The target was a rhodanese domain-containing protein from an unclassified member of the Bdellovibrionales, and the chain used here may be just one domain of it.

Target sequence: MKKVVCFLILIKMLVIQAHASDLAIKTISAKDLYKNYLNNSSYQIIDNRPKEKFLAGHIKGAINLTYLSEGSPENVLNQKILTEINKKKKIIFYCTGYDRAYNASKIAITEWKIPQDRIIWFKGGMVEWIQAGYP

Starting design, a 66-residue minibinder: QPPVYFGKTPEEQRSKLSSIVERYRADPEKLRRRRDEVKDIVELFKELGVAPDVVEELKELLEKAQ

Predicted starting complex, target first:
């Protein structure tokens, strides 16, 4: 009895830890994005920055769907929009290289139930894109 | 504090910014075309408090490219 309860508690702890550490969002470099994804019709590049920054300059082929964090009033991206896009295309999220695209990737997988293999995060964002000099 | 994904350490972050300075020092016309994007990068690094000397170099390049 006592050993069985300890075993079940340990299984719960392992499941919780494994679940927390299993969110391995696929990432790509600026070079990979440029070479393999920029002109790939199977993928939609989504810019999570504010509209004003997108209009000032963005990755060619991106659409702007602003996202900050769950519940933020500045959010444009939502589950309905992303689910419709995902019916036709896999997703590449990016922002400047800070938190927006990570937060968008995380909520898409964990709350909106988009399959993890349909999400790519360009984590270096505009910092790496500008560094590389790509259009 | 949200993580900074273009460099895990201040040294990596500094290296990224230095690389930007090098690229746009060599190509002032491209800097003019990307002025607003580069300004956003300046503001980001100011907010992070990373590599203020390199931030100042990039600001000087932006001023010269006007």
């Amino acid at each position: 009895m006592k050993k069985v309860v300890c075993f079940l508690i340990l299984i719960k702890m392992l499941v919780i830890q494994a679940h927390a550490s299993d969110l391995a969002i696929k990432t790509i470099s600026a070079k990979d994005l440029y070479k393999n994804y920029l002109n790939n019709s199977s993928y939609q590049i989504i810019d999570n920055r504010p509209k004003e920054k997108f209009l000032a300059g963005h990755i060619k082929g991106a659409i702007n769907l602003t996202y900050l964090s769950e519940g933020s009033p500045e959010n444009v991206l939502n589950q309905k929009i992303l689910t419709e896009i995902n019916k036709k295309k896999k997703i590449i999220f990016y922002c400047t290289g800070y938190d927006r695209a990570y937060n968008a990737s995380k909520i898409a997988i964990t709350e909106w139930k988009i399959p993890q293999d349909r999400i790519i995060w360009f984590k270096g964002g505009m910092v790496e894109w500008i560094q590389a000099g790509y259009p | 504090q949200p993580p900074v994904y273009f460099g895990k350490t201040p040294e990596e972050q500094r290296s990224k910014l230095s690389s930007i300075v090098e690229r746009y020092r060599a190509d002032p016309e491209k800097l003019r075309r990307r002025r607003d994007e580069v300004k956003d990068i300046v503001e980001l690094f100011k907010e992070l408090g990373v590599a203020p000397d390199v931030v100042e170099e990039l600001k000087e390049l932006l001023e010269k490219a006007q």

The site on the target included a loop bearing Gly97 and Tyr98, a helix presenting Val127, Ile130 and Gln131, and a patch around Lys53 and Ala56. The binder met it with an N-terminal loop and two helices. All structures and outcomes here came from a prediction model, and real binding may differ. Each variant was made from, and compared with, the best design so far, called the baseline.

## Variant 1

P2N/I20S/D36V/D40E gave a far poorer predicted binder than the starting design. It had no reliable pose, so only the old contacts offered clues. The binder's Ile20, in helix 1, had rested against the target's Ile130 and Gln131, and a small, polar serine would cover less of that surface. Positions 2, 36 and 40 had also touched the target, leaving the cause open.

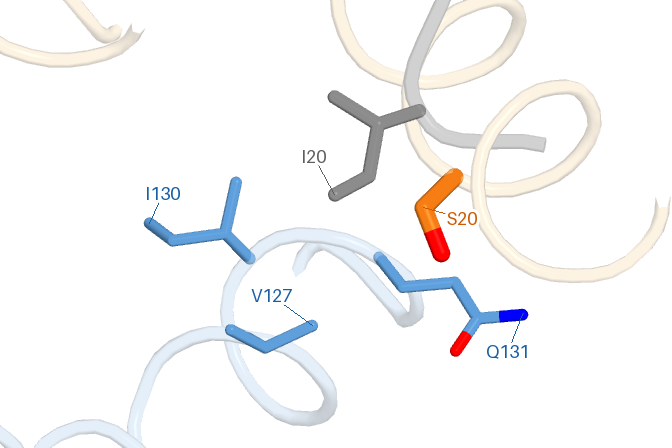
I20S laid onto the baseline pose near target Val127, Ile130 and Gln131, with the old side chain gray, the new one orange and target residues blue. Here and below, any dashes link polar atoms that lie close in one sampled model; the text goes by what most predictions agree on, which may be fewer bonds.

## Variant 2

With V4L/K16I/R23K/D40E, predicted affinity was much higher. In helix 2, Asp40 had only leaned on the target's Lys53. Glutamate, one carbon longer, kept that contact and added a salt bridge to Arg49 and a hydrogen bond to Thr96. The binder's Leu44 and Phe45 also gained contacts.

There were losses too. Ile16 traded lysine's salt bridge with the target's Glu128 for packing on Gln131, Lys23 lacked arginine's hydrogen bonds to the target backbone, and Leu4 had no steady partner. Glu40 seemed the likeliest source of the gain, although it was not isolated and had not rescued variant 1. All four changes entered the baseline.

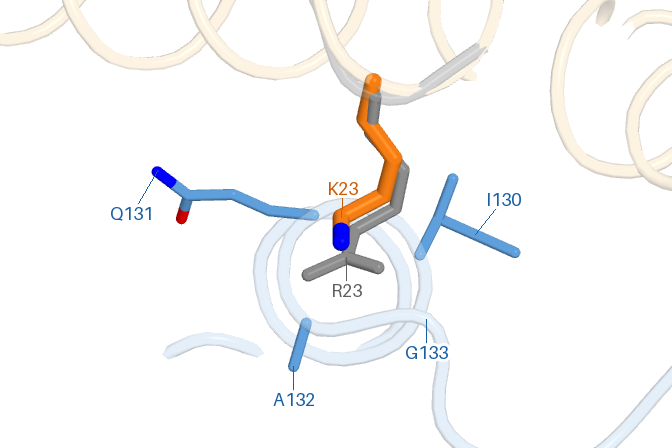
R23K beside target Ile130, Gln131, Ala132 and Gly133.

## Variant 3

F6I/K8L/I16T/S19M was far inferior by the score, and the model could not place it with confidence. Phe6, in the binder's loop, had lain across the target's Gly97, Lys123, Gly124 and Val127. Glycines leave room for a flat ring to approach the backbone, a fit that branched isoleucine may not reproduce. The changes at 16 and 19 also altered two contacts with the target's Gln131.

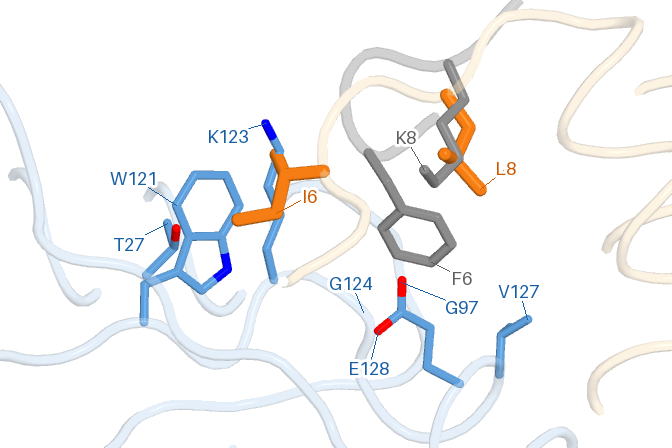
F6I/K8L on the baseline pose, near target Gly97, Lys123, Gly124, Val127 and Glu128.

## Variant 4

Predicted affinity fell sharply with G7H/S19D/K23L/R34F, and no dependable pose emerged. Arg34, in helix 2, had packed against the target's Ile130 and hydrogen-bonded to the backbone of Tyr134. Phenylalanine has bulk but no side-chain donor for that bond. In helix 1, Asp19 and Leu23 also changed the charge facing the target's Gln131.

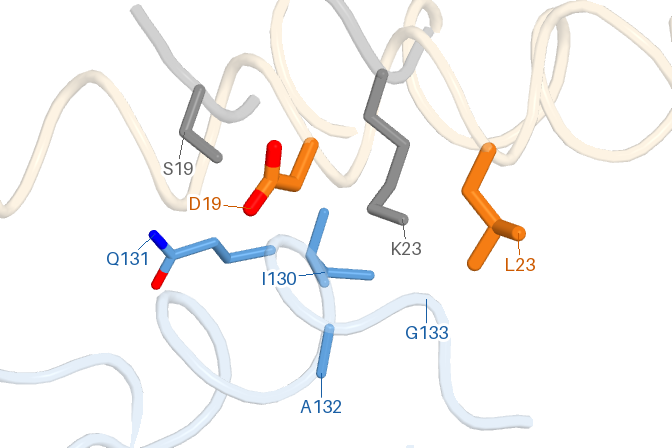
K23L/S19D superimposed on the baseline pose by target residues Ile130 to Gly133.

## Variant 5

I20V/K23Q/R34L/D36N was a much poorer predicted binder, with an uncertain placement. Leucine, like phenylalanine, could not supply Arg34's hydrogen bond, while valine shortened a side chain that had touched the target's Gln131. Either might have mattered, as might the changes facing the target's Ala132 and Ala56.

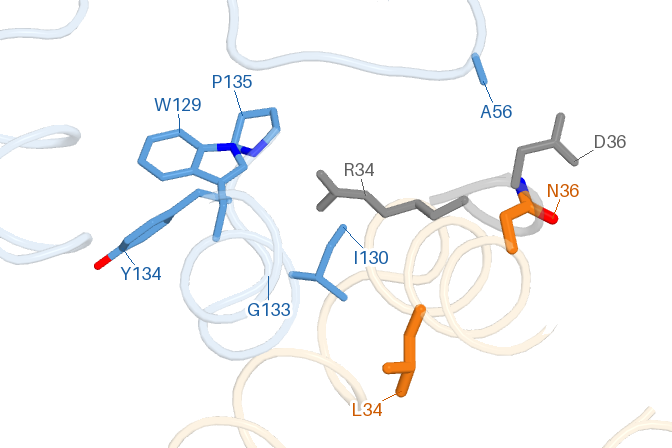
R34L/D36N on the baseline pose, near target Ala56, Ile130 and Tyr134.

## Variant 6

P3S/K8E/D36P/L48M proved superior by the score. In the binder's loop, Pro3 had lacked a steady contact and Lys8 had only grazed the target's Glu128. Now Ser3 made a backbone hydrogen bond to the target's Lys123, and Glu8 formed a salt bridge with that same lysine. Replacing proline frees a backbone NH, and an acid complements lysine, so both plausibly helped seat the loop.

Nearby, Leu4 reached the target's Tyr102, and Phe6 gained a backbone hydrogen bond with Gly97. Pro36 kept the contact with the target's Ala56, Met48 made no steady contact, and Lys30 lost a hydrogen bond to the target's Gly133. These four changes were carried forward into the new baseline.

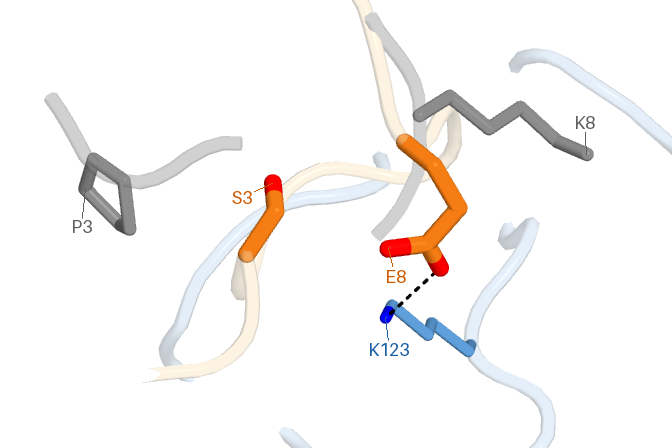
P3S/K8E beside target Lys123, with the old binder laid onto the new pose.

## Variant 7

For S3P/F6I/E37M/E40D, predicted affinity was far lower. Asp40 still touched the target's Lys53 but lost Arg49 and Thr96, supporting the idea that glutamate's reach mattered. Pro3 lost the bond to the target's Lys123, and Ile6 retained only Val127, giving up both glycines. Met37 preserved glutamate's packing on the target's Gly57, Met126 and Ile130, so the visible damage lay at the other three positions.

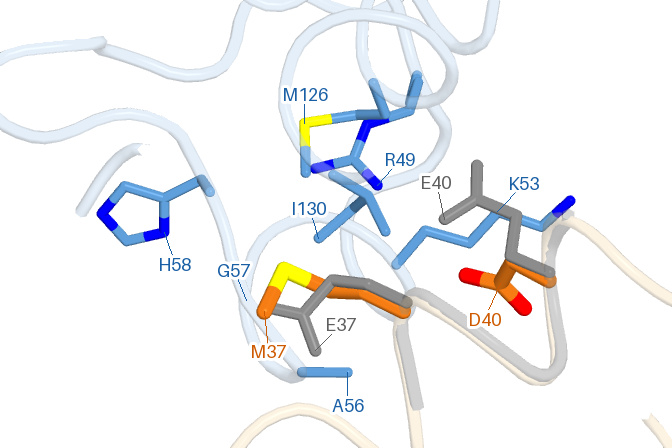
E37M/E40D among target Arg49, Lys53, Gly57, Met126 and Ile130.

## Variant 8

L4V/I20V/E40K/L44S scored as far inferior and yielded no trustworthy pose. Lysine at 40 put a positive charge where glutamate had paired with the target's Arg49, close to Lys53, so repulsion was a reasonable suspect. The other changes shrank hydrophobic side chains: Leu4 had packed on the target's Tyr98 and Tyr102, Ile20 on Gln131, and Leu44 on Thr96.

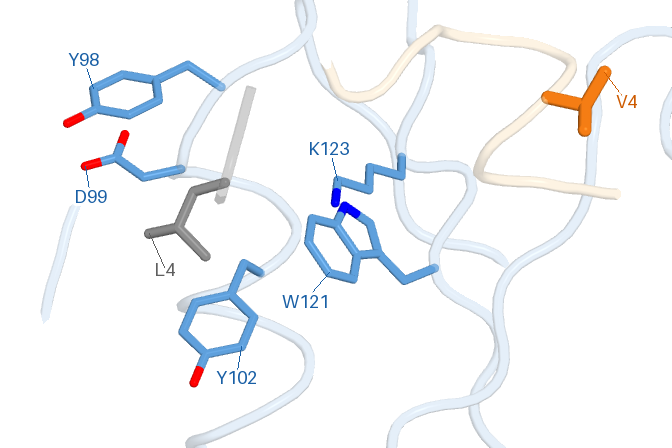
L4V on the baseline pose, near target Tyr98, Tyr102 and Trp121.

## Variant 9

A much poorer predicted binder came from I16R/I20F/Y24F/E37N. With no secure pose, any explanation rested on the baseline. Phe24 lacked the hydroxyl through which tyrosine could bond to the backbone of the target's Ile130. Asn37 offered less length to lay along the target's Met126 and Ile130, and larger side chains at 16 and 20 may have crowded its Gln131.

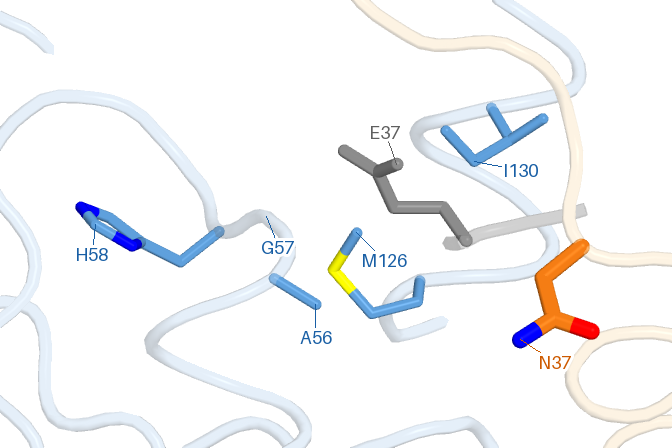
E37N overlaid on the baseline pose, near target Gly57, Met126 and Ile130.

## Variant 10

E8Q/K23Y/R34E/E37I lowered predicted affinity greatly and left the pose unresolved. Neutral Gln8 could not keep the salt bridge to the target's Lys123, and Glu34 could not donate a hydrogen bond to the backbone of its Tyr134. Tyr23 and Ile37 also put stiffer shapes where flexible side chains had followed the target's helix.

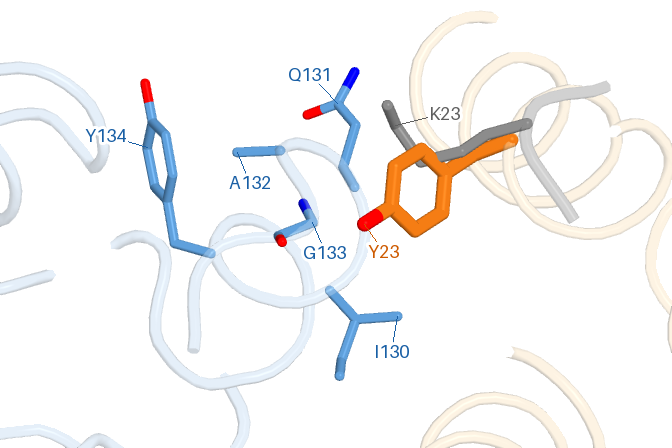
K23Y on the baseline pose, next to target Gln131, Ala132 and Gly133.

## Variant 11

By the score, Y5V/I16T/S19V/I20S was far inferior, and its position on the target was uncertain. The binder's residues 16, 19 and 20 had surrounded the target's Gln131 from one face of helix 1. All three changed together, and valine removed the ring that Tyr5 had set against the target's Tyr98. Packing may therefore have suffered in two places.

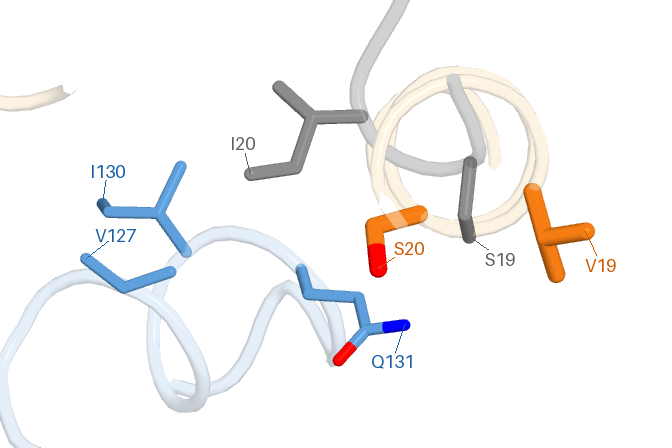
I20S/S19V laid onto the baseline pose by target Val127, Ile130 and Gln131.

## Variant 12

F6L/K23M/E37Q/I41T was a far poorer predicted binder. Leu6 touched the target's Gly124, Val127 and Glu128 but lost both the packing and the backbone bond with Gly97, as Ile6 had. In helix 2, the smaller Thr41 kept the target's Val127 but lost Ile130. Gln37 exchanged contact with the target's Gly57 for a hydrogen bond to the Ala56 backbone, and Met23 shifted from Ala132 to Gly133. The new contacts apparently did not make up for those lost.

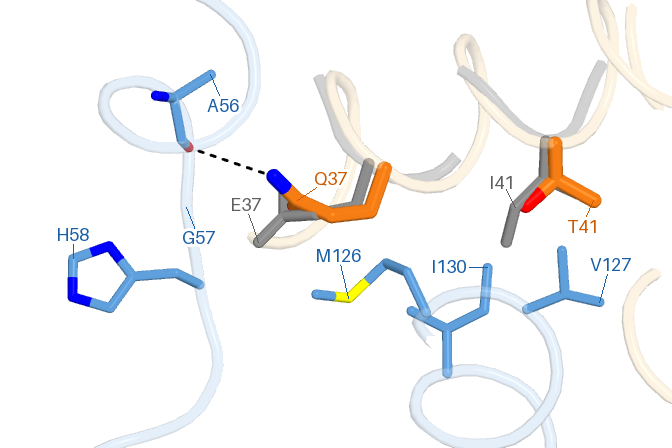
E37Q/I41T near target Ala56, Gly57, Met126, Val127 and Ile130.

## Variant 13

Predicted affinity was much lower for Y5W/F6Y/I16P/R34N, which had no convincing pose. Both loop rings stayed aromatic but grew, possibly too much for the space by the target's Gly97 and Tyr98. However, proline could have distorted helix 1, and Asn34 was probably too short to reach the target's Tyr134, so the rings could not be singled out.

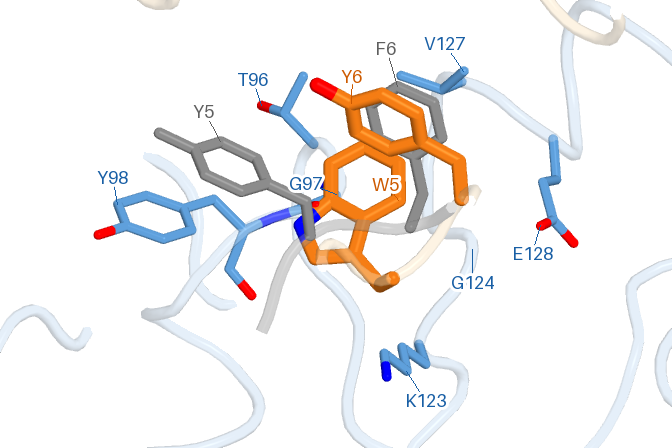
F6Y/Y5W on the baseline pose, near target Gly97, Tyr98, Gly124 and Val127.

## Variant 14

L4K/Y5F/K23E/Y24L came out far inferior by the score, without a reliable placement. Lys4 brought a charge to a spot where leucine had packed on the target's Tyr98 and Tyr102, and Leu24 gave up tyrosine's hydrogen bond to its Ile130. The charge reversal at 23 and the missing hydroxyl at 5 had no clear explanation in the old contacts.

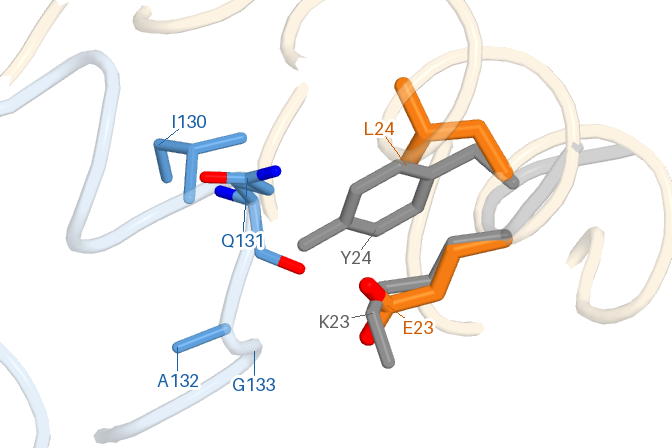
K23E/Y24L superimposed on the baseline pose by target residues Ile130 to Gly133.

## Variant 15

Y5A/F6D/K23R/E37K made a much poorer predicted binder that the model could not confidently position. The loop lost both rings, and Asp6 placed a charge where phenylalanine had covered the target's Gly97, Gly124 and Val127. Lys37 reversed a charge in helix 2. Arg23 seemed a less likely culprit, having fitted the interface in the starting design.

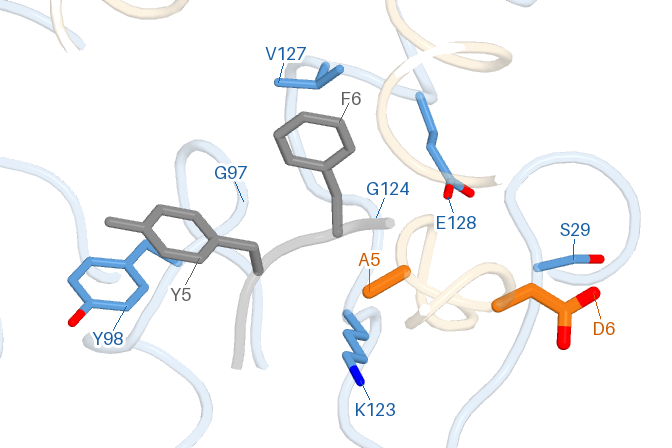
F6D/Y5A on the baseline pose, near target Gly97, Tyr98, Gly124 and Val127.

## Variant 16

With Y5L/F6E/E8L/I41V, predicted affinity dropped steeply and the pose was doubtful. Again both loop rings were gone, and Glu6 may have been repelled by the target's nearby Glu128. Leu8 could not pair with the target's Lys123, while Val41 offered less bulk to its Val127 and Ile130.

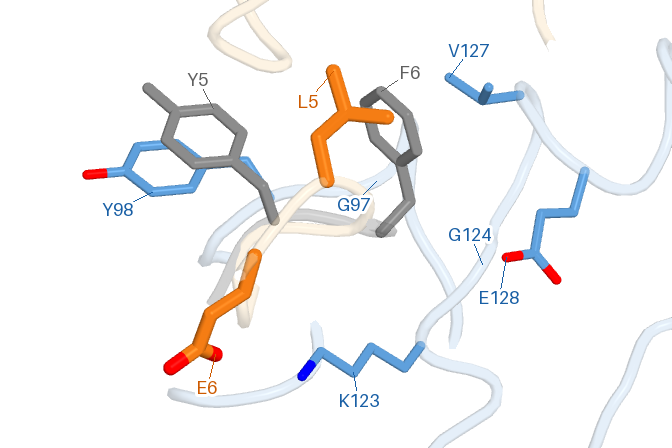
F6E/Y5L overlaid on the baseline pose, near target Gly97, Tyr98, Lys123 and Glu128.

## The final design

Variant 6 was the best overall, carrying P3S/V4L/K8E/K16I/R23K/D36P/D40E/L48M relative to the start. Its predicted affinity was far higher than the starting design's, and its interface was modelled with confidence.

Final sequence: QPSLYFGETPEEQRSILSSIVEKYRADPEKLRRRRPEVKEIVELFKEMGVAPDVVEELKELLEKAQ

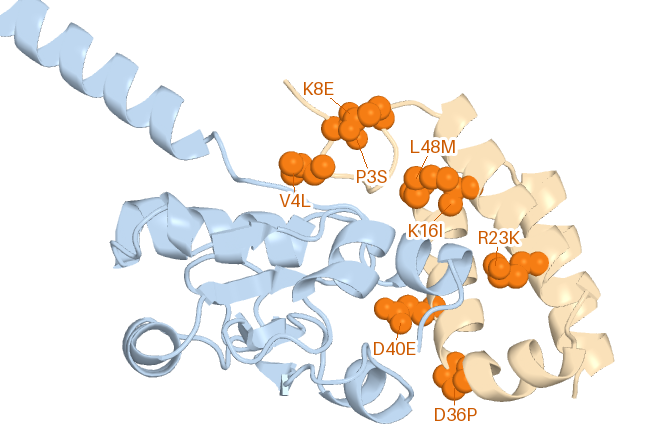
The final complex, with the target pale blue, the binder pale orange and side chains that differ from the start as orange spheres.

Because changes always came in groups, the preferences at single positions remained inferences. In the binder's loop, the predictions favored phenylalanine at 6 over the target's Gly97, Gly124 and Val127, with Leu4 and Tyr5 against its Tyr98. They also favored Ser3 and an acidic residue at 8 to engage the target's Lys123.

Around the target's Ile130 and Gln131, they favored hydrophobic Ile16, Ile20 and Ile41, a small Ser19, and long, flexible Lys23 and Glu37, with Tyr24 and Arg34 as hydrogen-bond donors to the target backbone. At 40 they favored glutamate, long enough to reach the target's Arg49 and Thr96, with Leu44 packing alongside. What they suggested avoiding was replacing the loop's rings, shrinking the hydrophobic contacts, removing those two donors, or putting a shorter or positively charged side chain at position 40.